# Side-chain substitutions in a minibinder against a Deinococcus DUF7669 protein

The target is a DUF7669 domain-containing protein from Deinococcus, and the sequence used here may be just one domain of it.

Target sequence: MTCREEILVVARILSRQHADNTFSIQDIVAAMRARGTTHLDTTIRRHVSTQMCVNAAGPEAGKYKDLERVSRGRFRLL

Starting binder, 83 residues: LEYIFKIFMSMLSPRIVRQLRRIVRDYQNGRISAERFLNRLFDLAEDNYDDDNSNDVHILYAFIDILYDELDLSDSSDDDDLQ

A model of the two together, with the target as the first chain:
């Protein structure tokens, strides 16, 4: 399973745990570790904060339109 | 690698450069691993994030993307990014 696919699995779970359907990068990392991920924390953080985030900063920003940053350290599924 | 550090430090505000130099020094002295180095850079970016995605935050994420590739921190399982 790719890093992106693993992130999406845990993001769906985490979204249901919060009334505002948001989660943090730390929530994603902890949930993926609990599921036995082989991906590095930095790889996960890069995916969530840039490539998968539609309103991110940086050259890889919004490569995948999976997530939206809603506030400092908080993301939601699109 | 020193070239990359020099370029990005010239683009950042002095307050961020001071913090970045400490992180870079720790990595260059072998006090932290490449993975921990990148984690500290992510922490720096998140600590300085604001609602407008300030110029410093944009530059820090670009720096992280380049360093991730330069430091060869790819997972053995690979990601979706096949170039």
């Amino acid at each position: 399973m790719t890093c992106r696919e693993e992130i999406l699995v845990v993001a769906r779970i985490l979204s249901r745990q919060h009334a505002d359907n948001t989660f943090s990068i730390q929530d994603i990392v902890a949930a993926m570790r609990a599921r036995g991920t082989t991906h590095l924390d930095t790889t996960i953080r890069r995916h969530v904060s840039t490539q998968m985030c539609v309103n991110a900063a940086g050259p890889e920003a919004g490569k995948y339109k999976d997530l939206e940053r809603v506030s400092r350290g908080r993301f939601r599924l699109l | 690698l020193e070239y990359i550090f020099k370029i990005f430090m010239s683009m950042l505000s002095p307050r961020i450069v001071r913090q970045l130099r400490r992180i870079v020094r720790d990595y260059q002295n072998g006090r932290i691993s490449a993975e921990r180095f990148l984690n500290r850079l992510f922490d720096l970016a998140e600590d300085n994030y604001d609602d407008d995605n300030s110029n410093d935050v944009h530059i820090l994420y670009a720096f992280i993307d380049i360093l991730y590739d330069e430091l060869d921190l790819s997972d053995s399982s690979d990601d979706d990014d096949l170039q």

The site centres on a target helix bearing Thr42, Arg45 and Arg46. Beside it lie the loop around Ala57 and a strand and loop bearing Arg69 and Arg72. The binder meets this arginine-rich surface with helices 3 and 4 and an acidic tail. All structures and binding outcomes here are computed predictions, not measurements.

Each trial is compared with the parent, meaning the best design so far, and its substitutions are carried forward only if it ranks higher.

## Trial 1: asparagine 39 to tryptophan, asparagine 48 to alanine, aspartate 50 to phenylalanine

Predicted binding is improved, and this becomes the parent. On binder helix 3, Asn39 only hydrogen bonds to target Arg45, whereas tryptophan keeps the backbone bond and covers target Ile25, Asp41, Thr42 and Arg45. Binder Asp50 grazes target Arg72, while phenylalanine lies against Arg69, Ser71 and Arg72. Position 48 has no lasting contact either way. Aromatic rings stack well against arginine, so they probably drive the gain, though neither is tested alone.

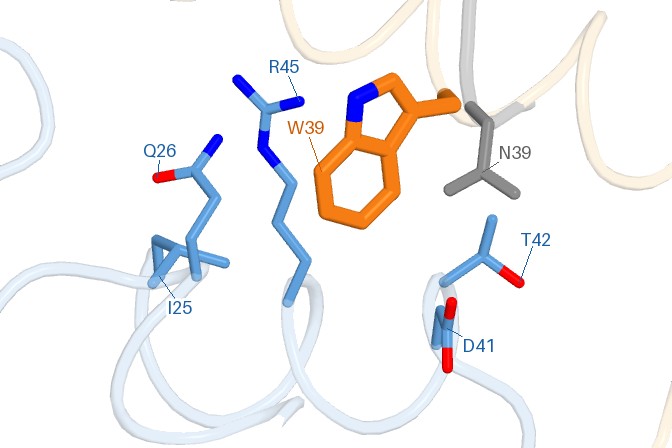
Asparagine 39 (gray) to tryptophan (orange), with target Ile25, Asp41, Thr42 and Arg45 in blue. Here and below, any dashes link polar atoms that lie close in one sampled model; some don't hold up in repeat predictions, and the text doesn't count them.

## Trial 2: tyrosine 68 to phenylalanine, leucine 82 to serine

Predicted binding is essentially unchanged, so the parent stays. On binder helix 4, residue 68 gives up hydrogen bonds to target Thr42 and Thr43, but its ring rests against both and Arg46. The hydroxyl therefore looks dispensable. In the binder's tail, Ser82 loses only a marginal contact.

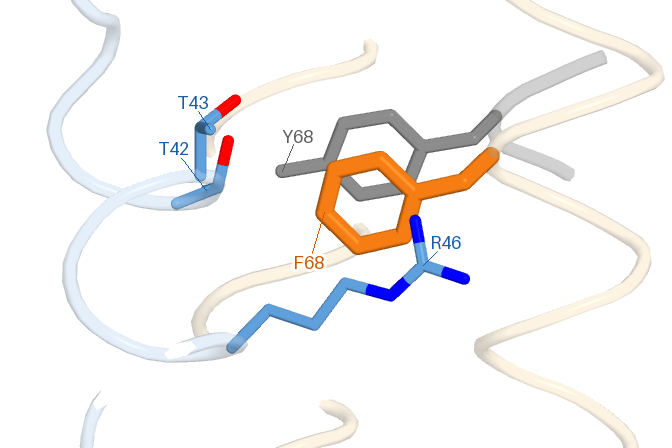
Tyrosine 68 to phenylalanine, beside target Thr42, Thr43 and Arg46.

## Trial 3: valine 57 to phenylalanine, serine 77 to glycine, leucine 82 to lysine

This design ranks about level with the parent and is set aside. Binder Val57, on helix 4, touches target Ala57, and phenylalanine also reaches Ala56. However, the pose shifts and binder Tyr49 leaves those alanines, suggesting that one contact is traded for another. The tail substitutions remove only faint contacts.

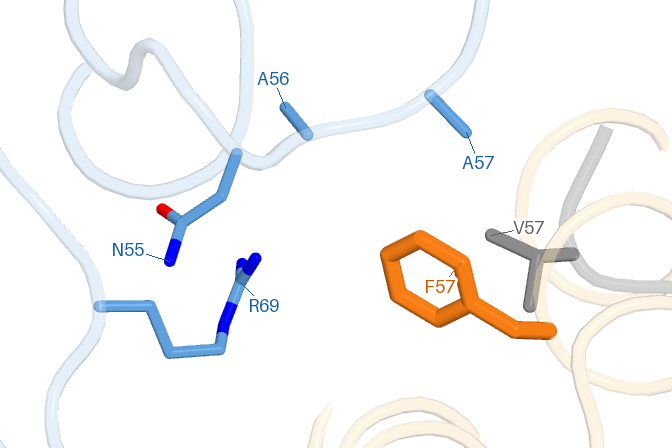
Valine 57 to phenylalanine, near target Asn55, Ala56 and Ala57.

## Trial 4: aspartate 65 to proline, tyrosine 68 to phenylalanine

By the model, this design is more likely to bind, and both substitutions are kept. Binder Asp65 forms a salt bridge with target Arg46, while proline sits against target Glu60. Binder Phe68 again loses the hydroxyl's bonds, and nearby Ala62 and Ile64 now meet target Pro59 and Arg46, respectively.

Since Phe68 makes no evident difference in trial 2, proline is the likelier cause. It usually disrupts helices, but here it may settle helix 4 closer to the target or relieve repulsion from Glu60.

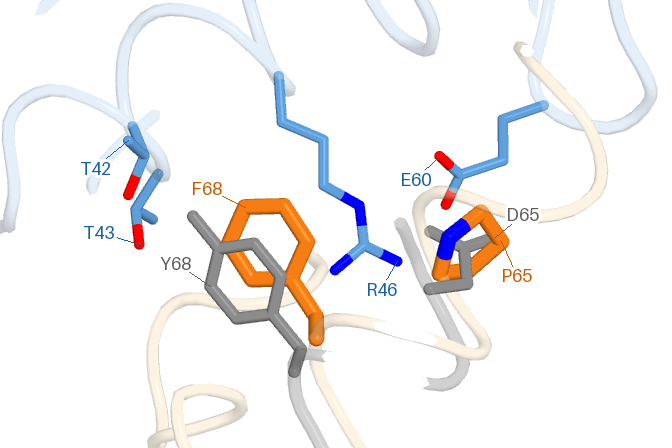
Aspartate 65 to proline and tyrosine 68 to phenylalanine, with target Thr42, Thr43, Arg46 and Glu60.

## Trial 5: glutamate 35 to glutamine, tyrosine 61 to phenylalanine, serine 77 to alanine

The design scores about the same as the parent, which stays. Binder Phe61 contacts target Thr50 and Ala57 just as tyrosine does. Binder Gln35 loosens against target Leu40, and binder Ala77 cannot make serine's hydrogen bond to target His39. Together these losses cost little.

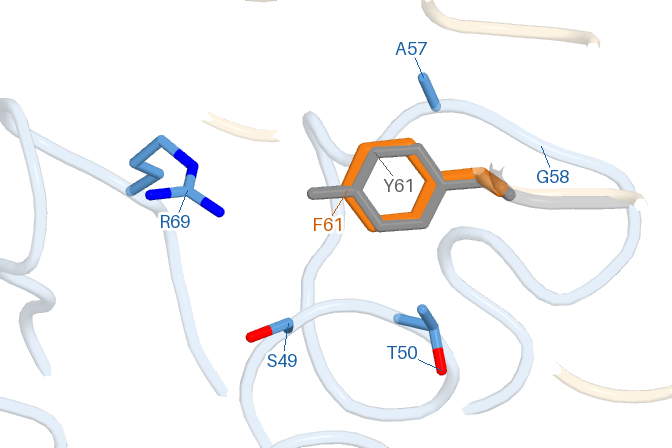
Tyrosine 61 to phenylalanine, among target Thr50, Ala57 and Arg69.

## Trial 6: leucine 38 to isoleucine, phenylalanine 50 to leucine

Predicted affinity decreases. Binder residue 38 still touches target Thr42, but Leu50 reaches only target Arg72, losing Arg69 and Ser71. Hydrophobicity alone seems insufficient at position 50, where a flat ring can span the arginines. Isoleucine, a poorer helix former than leucine, may share the blame.

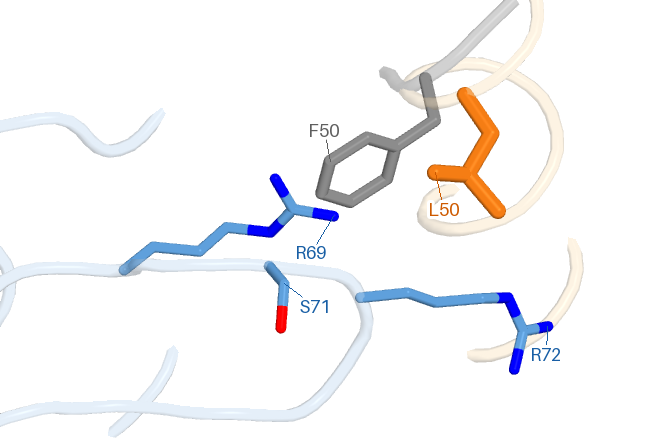
Phenylalanine 50 to leucine, facing target Arg69, Ser71 and Arg72.

## Trial 7: tryptophan 39 to asparagine, histidine 58 to asparagine, aspartate 80 to glutamate

This combination ranks lower. Binder Asn39 hydrogen bonds to target Arg45 but leaves Ile25, Asp41 and Thr42 without tryptophan's cover. Binder residue 58 swaps packing against target Gly58 for a bond to its backbone, and residue 80 stays free. The missing indole ring is the most plausible cause.

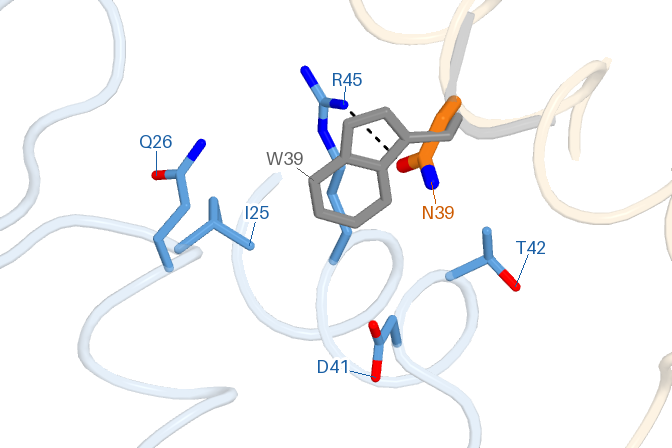
Tryptophan 39 to asparagine, with target Ile25, Asp41, Thr42 and Arg45.

## Trial 8: glutamate 35 to histidine, glutamine 83 to tryptophan

Predicted binding is reduced. On binder helix 3, Glu35 leans on target Leu40, whereas histidine moves to Asp41 and Thr42, hydrogen bonding to the aspartate. Binder Leu38 loses target Thr42 and binder Trp39 loses target Ile25, so histidine may displace useful neighbours. The binder's terminal Trp83 merely brushes target Arg46.

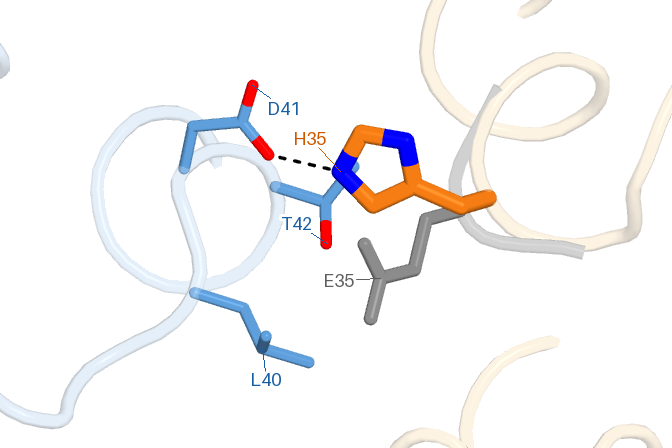
Glutamate 35 to histidine, beside target Leu40, Asp41 and Thr42.

## Trial 9: lysine 6 to arginine, serine 77 to alanine, aspartate 81 to alanine

The result scores above the parent and replaces it. Binder residue 6, on helix 1, has no stable target contact before or after. The tail alanines remove a hydrogen bond to target His39 and a faint contact with Lys63, while binder Asp78 gains a bond to the backbone of target Cys3. The tail may be repositioning, but the contacts do not clearly explain the gain.

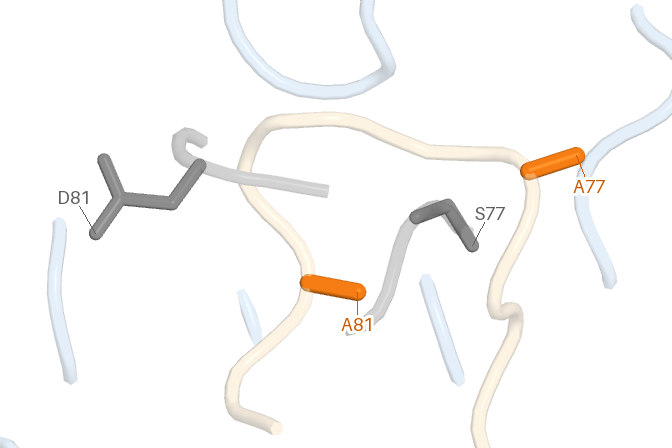
Serine 77 to alanine and aspartate 81 to alanine, with the old binder laid onto the new pose and no target residue near enough to draw.

## Trial 10: isoleucine 7 to arginine, glutamate 35 to glutamine, tyrosine 61 to phenylalanine

The model finds this design less likely to bind. Binder Gln35 keeps target Leu40, and binder Phe61 keeps target Thr50 and Ala57. Both are tolerated in trial 5, which casts suspicion on binder Arg7. It makes no lasting target contact, but a charge replacing a hydrophobic residue could unsettle the fold. The parent also differs now, so the cause is uncertain.

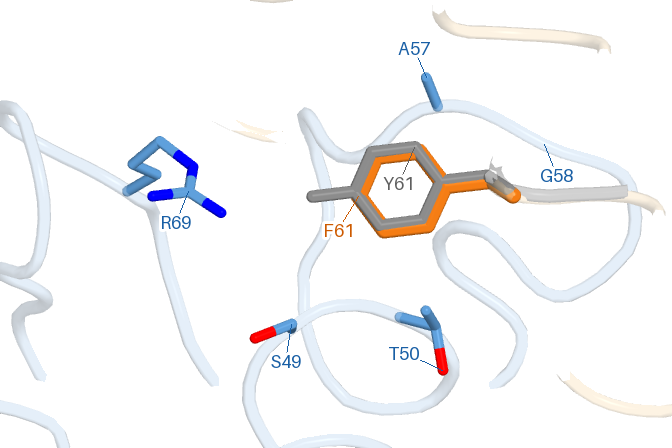
Tyrosine 61 to phenylalanine, with target Ser49, Thr50 and Ala57.

## Trial 11: tyrosine 61 to alanine, leucine 82 to glutamate

This pair scores below the parent. Binder Ala61 loses target Thr50 and only skims the loop from Ala57 to Pro59, probably leaving a gap where the ring sits. In this parent, binder Leu82 rests on target Arg46 and Gln51, and glutamate holds neither despite its charge complementing the arginine.

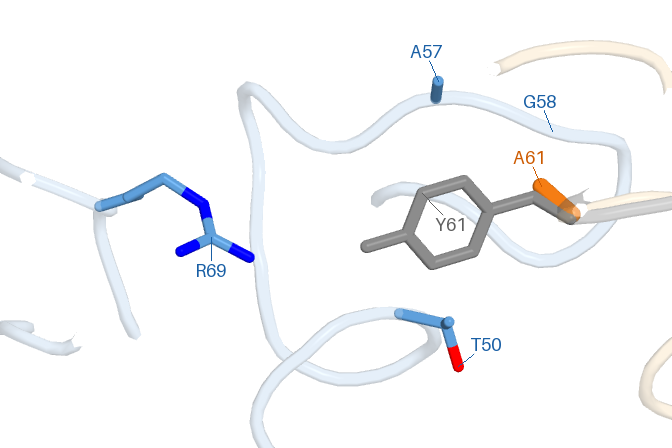
Tyrosine 61 to alanine, near target Thr50, Ala57 and Gly58.

## Trial 12: tryptophan 39 to asparagine, asparagine 55 to serine, leucine 82 to aspartate

Predicted affinity decreases sharply. Binder Asn39 again bonds to target Arg45 without covering the surrounding patch. Binder Asp82 lets go of target Arg46 and Gln51, while binder position 55 remains out of contact. Alongside trial 7, this suggests that a hydrogen bond cannot replace tryptophan's broad surface.

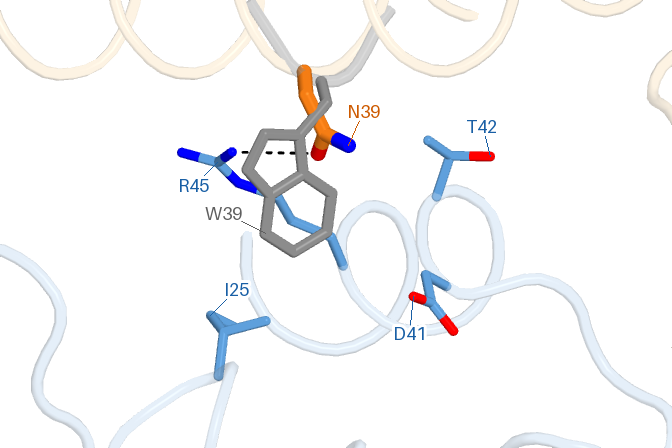
Tryptophan 39 to asparagine, facing target Ile25, Asp41, Thr42 and Arg45.

## Trial 13: tryptophan 39 to tyrosine, phenylalanine 50 to asparagine, leucine 73 to serine

This design ranks far lower. The model cannot place it reliably, so its contacts cannot be interpreted. Altering both binder Trp39 and Phe50 plausibly weakens helix 3's hold around target Arg45 and Arg72 at once, while binder Leu73 has only slight contacts to lose. Whether tyrosine alone would serve at 39 remains open.

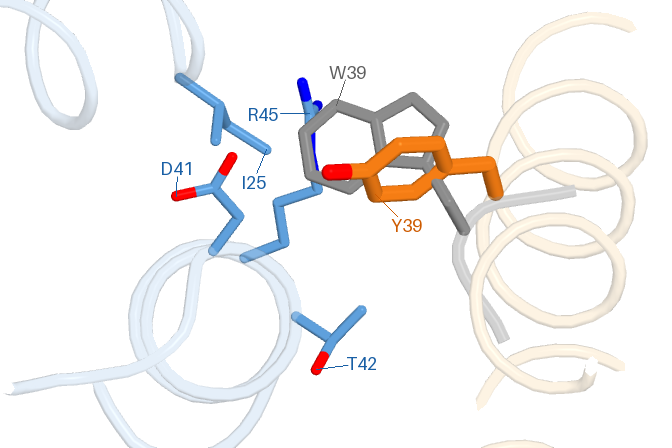
Tryptophan 39 to tyrosine, with target Ile25, Asp41, Thr42 and Arg45.

## Trial 14: glutamate 35 to glutamine, isoleucine 59 to valine, tyrosine 61 to phenylalanine

Here predicted binding is reduced. Binder residues 35 and 61 keep their partners, and 59 has none on the target, so local contacts explain little. Elsewhere, binder Tyr49 and Leu82 lose packing. With trial 10, this raises the possibility that Gln35 or Phe61 carries a cost in this parent.

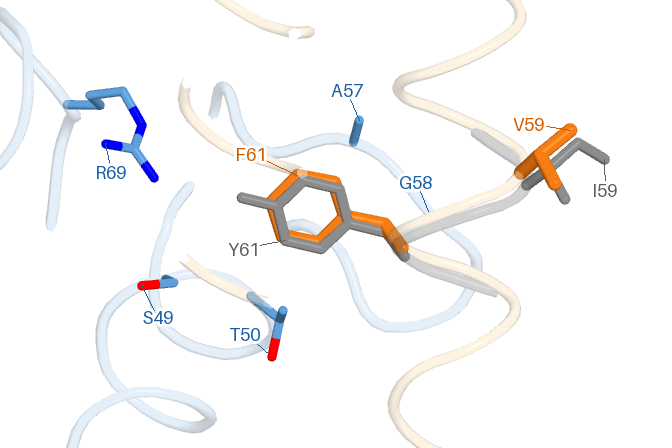
Tyrosine 61 to phenylalanine and isoleucine 59 to valine, with target Thr50, Ala57 and Arg69.

## Trial 15: phenylalanine 42 to glycine, glutamate 46 to aspartate, proline 65 to alanine

By the model, binding is much less likely. Binder Phe42, on helix 3, lies across target Arg45 and Arg46, whereas glycine hardly reaches Arg45. Binder Asp46 retains the salt bridges to target Arg45 and Arg69 but loses Arg72 and Gly73, and binder Ala65 only grazes target Glu60 and Arg46. Lost packing and glycine's tendency to loosen helices could both contribute.

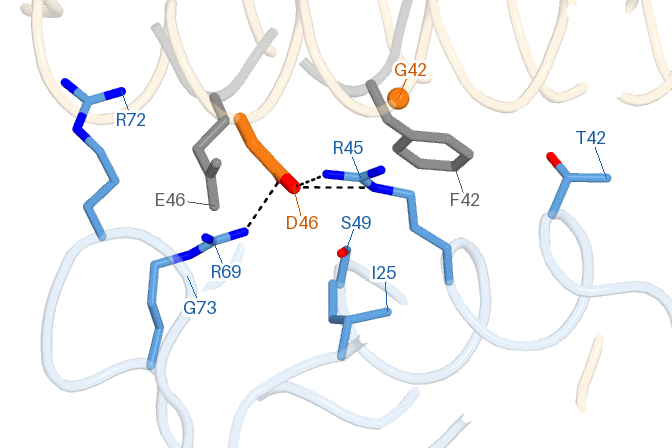
Phenylalanine 42 to glycine and glutamate 46 to aspartate, with target Arg45, Arg69, Arg72 and Gly73.

## Trial 16: phenylalanine 42 to isoleucine, histidine 58 to glutamine, leucine 82 to tyrosine

The design scores far below the parent. Binder Ile42 still contacts target Arg45 and Arg46, binder Gln58 bonds to the backbone of target Gly58, and binder Tyr82 loses leucine's hold on target Arg46 and Gln51. These modest changes do not account for so large a drop, although isoleucine's branching near the backbone may suit helix 3 poorly.

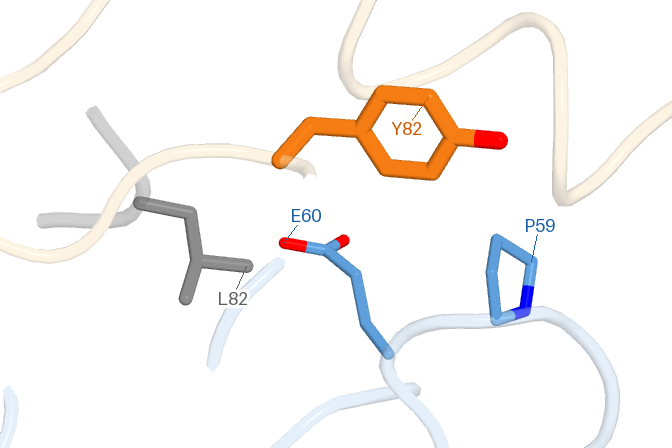
Leucine 82 to tyrosine, with the old binder laid onto the new pose and target Pro59 and Glu60 drawn.

## Trial 17: glutamate 46 to glutamine, aspartate 79 to asparagine, aspartate 80 to glutamate

Predicted affinity decreases with this set. Binder Gln46 still reaches target Arg72 and Gly73, but the salt bridges to Arg45 and Arg69 give way to a hydrogen bond with Arg69. Because the shape is nearly conserved, charge probably matters. The binder's tail also loses contacts, including that of residue 79 with target Thr2, which clouds the attribution.

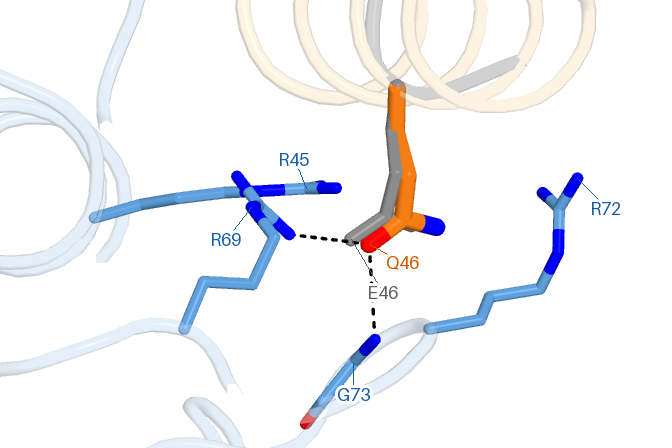
Glutamate 46 to glutamine, among target Arg45, Arg69, Arg72 and Gly73.

## Trial 18: phenylalanine 42 to glutamine, phenylalanine 50 to tryptophan, leucine 82 to glycine

Predicted affinity increases, making this the parent. Binder Gln42 stays against target Arg45 and leaves Arg46 to hydrogen bond with the side chain and backbone of target Thr42. Unlike glycine or isoleucine, it offers a long, helix-friendly side chain with a polar tip, which may explain its better showing.

Binder Trp50 covers target Arg69, Ser71 and Arg72 with a larger ring. Binder Asp51 gains a salt bridge to target Arg72, although binder Glu46 loses its bridge to target Arg45. Gly82 sheds the tail leucine's contacts, so those appear dispensable. No single substitution can take the credit.

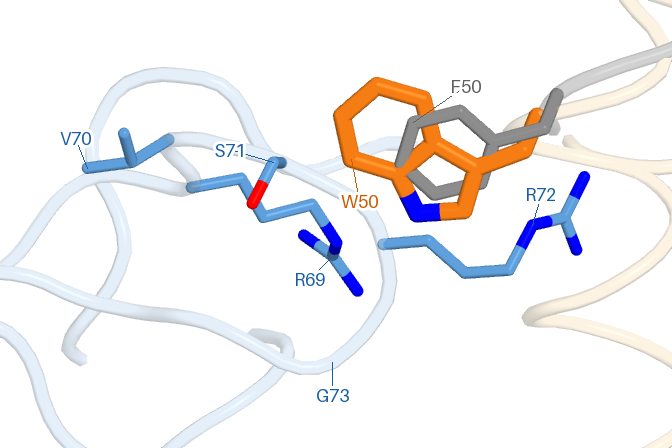
Phenylalanine 50 to tryptophan, against target Arg69, Ser71 and Arg72.

## Trial 19: glutamate 35 to aspartate, aspartate 78 to glutamate

The design ranks lower, and the parent stays. The shorter binder Asp35 scarcely reaches target Leu40, while the longer binder Glu78 loses target Thr2. Both substitutions preserve charge, which points to side-chain geometry at one or both positions.

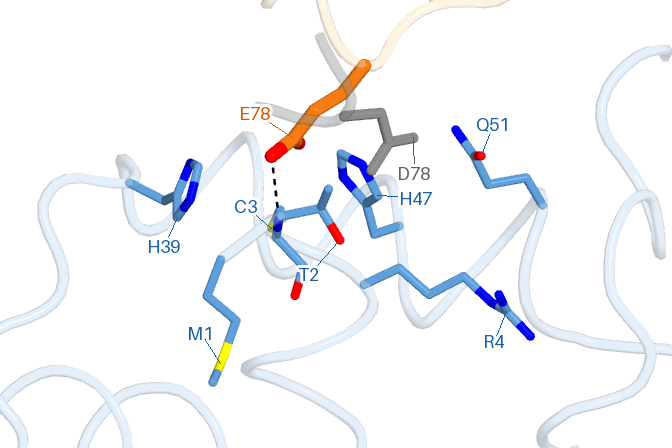
Aspartate 78 to glutamate, near target Thr2, Cys3 and Arg4.

## What this target wants from a binder

The best design comes from trial 18. It carries the substitutions of trials 1, 4, 9 and 18, ranks far higher than the start, and has a confidently predicted interface.

Final sequence: LEYIFRIFMSMLSPRIVRQLRRIVRDYQNGRISAERFLWRLQDLAEDAYWDDNSNDVHILYAFIPILFDELDLSDSADDDAGQ

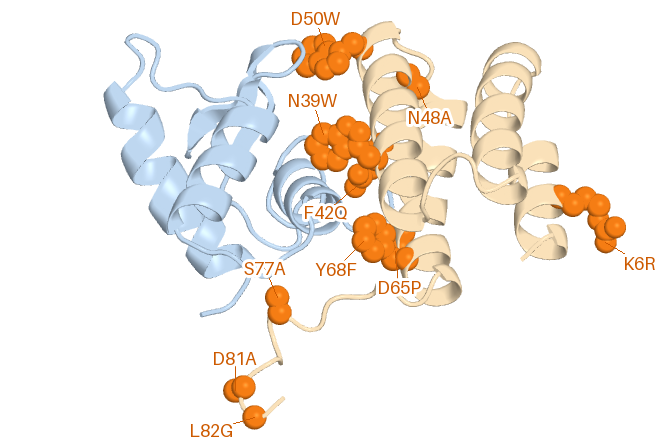
The final complex, with the target pale blue, the binder pale orange and side chains that differ from the start as orange spheres.

The predictions favor large aromatics on binder helix 3: Trp39 over target Ile25, Asp41, Thr42 and Arg45, and tryptophan or phenylalanine at 50 across target Arg69 and Arg72. Around these rings, binder Asp43, Glu46, Asp47 and Asp51 pair with the target's arginines. Binder position 42 suits glutamine or phenylalanine, and no replacement tried improves on glutamate at 35.

On helix 4, the favored set is Tyr61 against target Thr50 and Ala57, Pro65 beside target Glu60, and a ring at 68 over target Thr42, Thr43 and Arg46. Tail contacts come and go, making them a weak basis for design.

The predictions argue against smaller residues at binder positions 39 and 50, glycine or isoleucine at 42, shortening or neutralizing Glu46, and alanine at 61. Each warning comes from combined substitutions, so the recurring patterns at 39 and 50 deserve the most weight.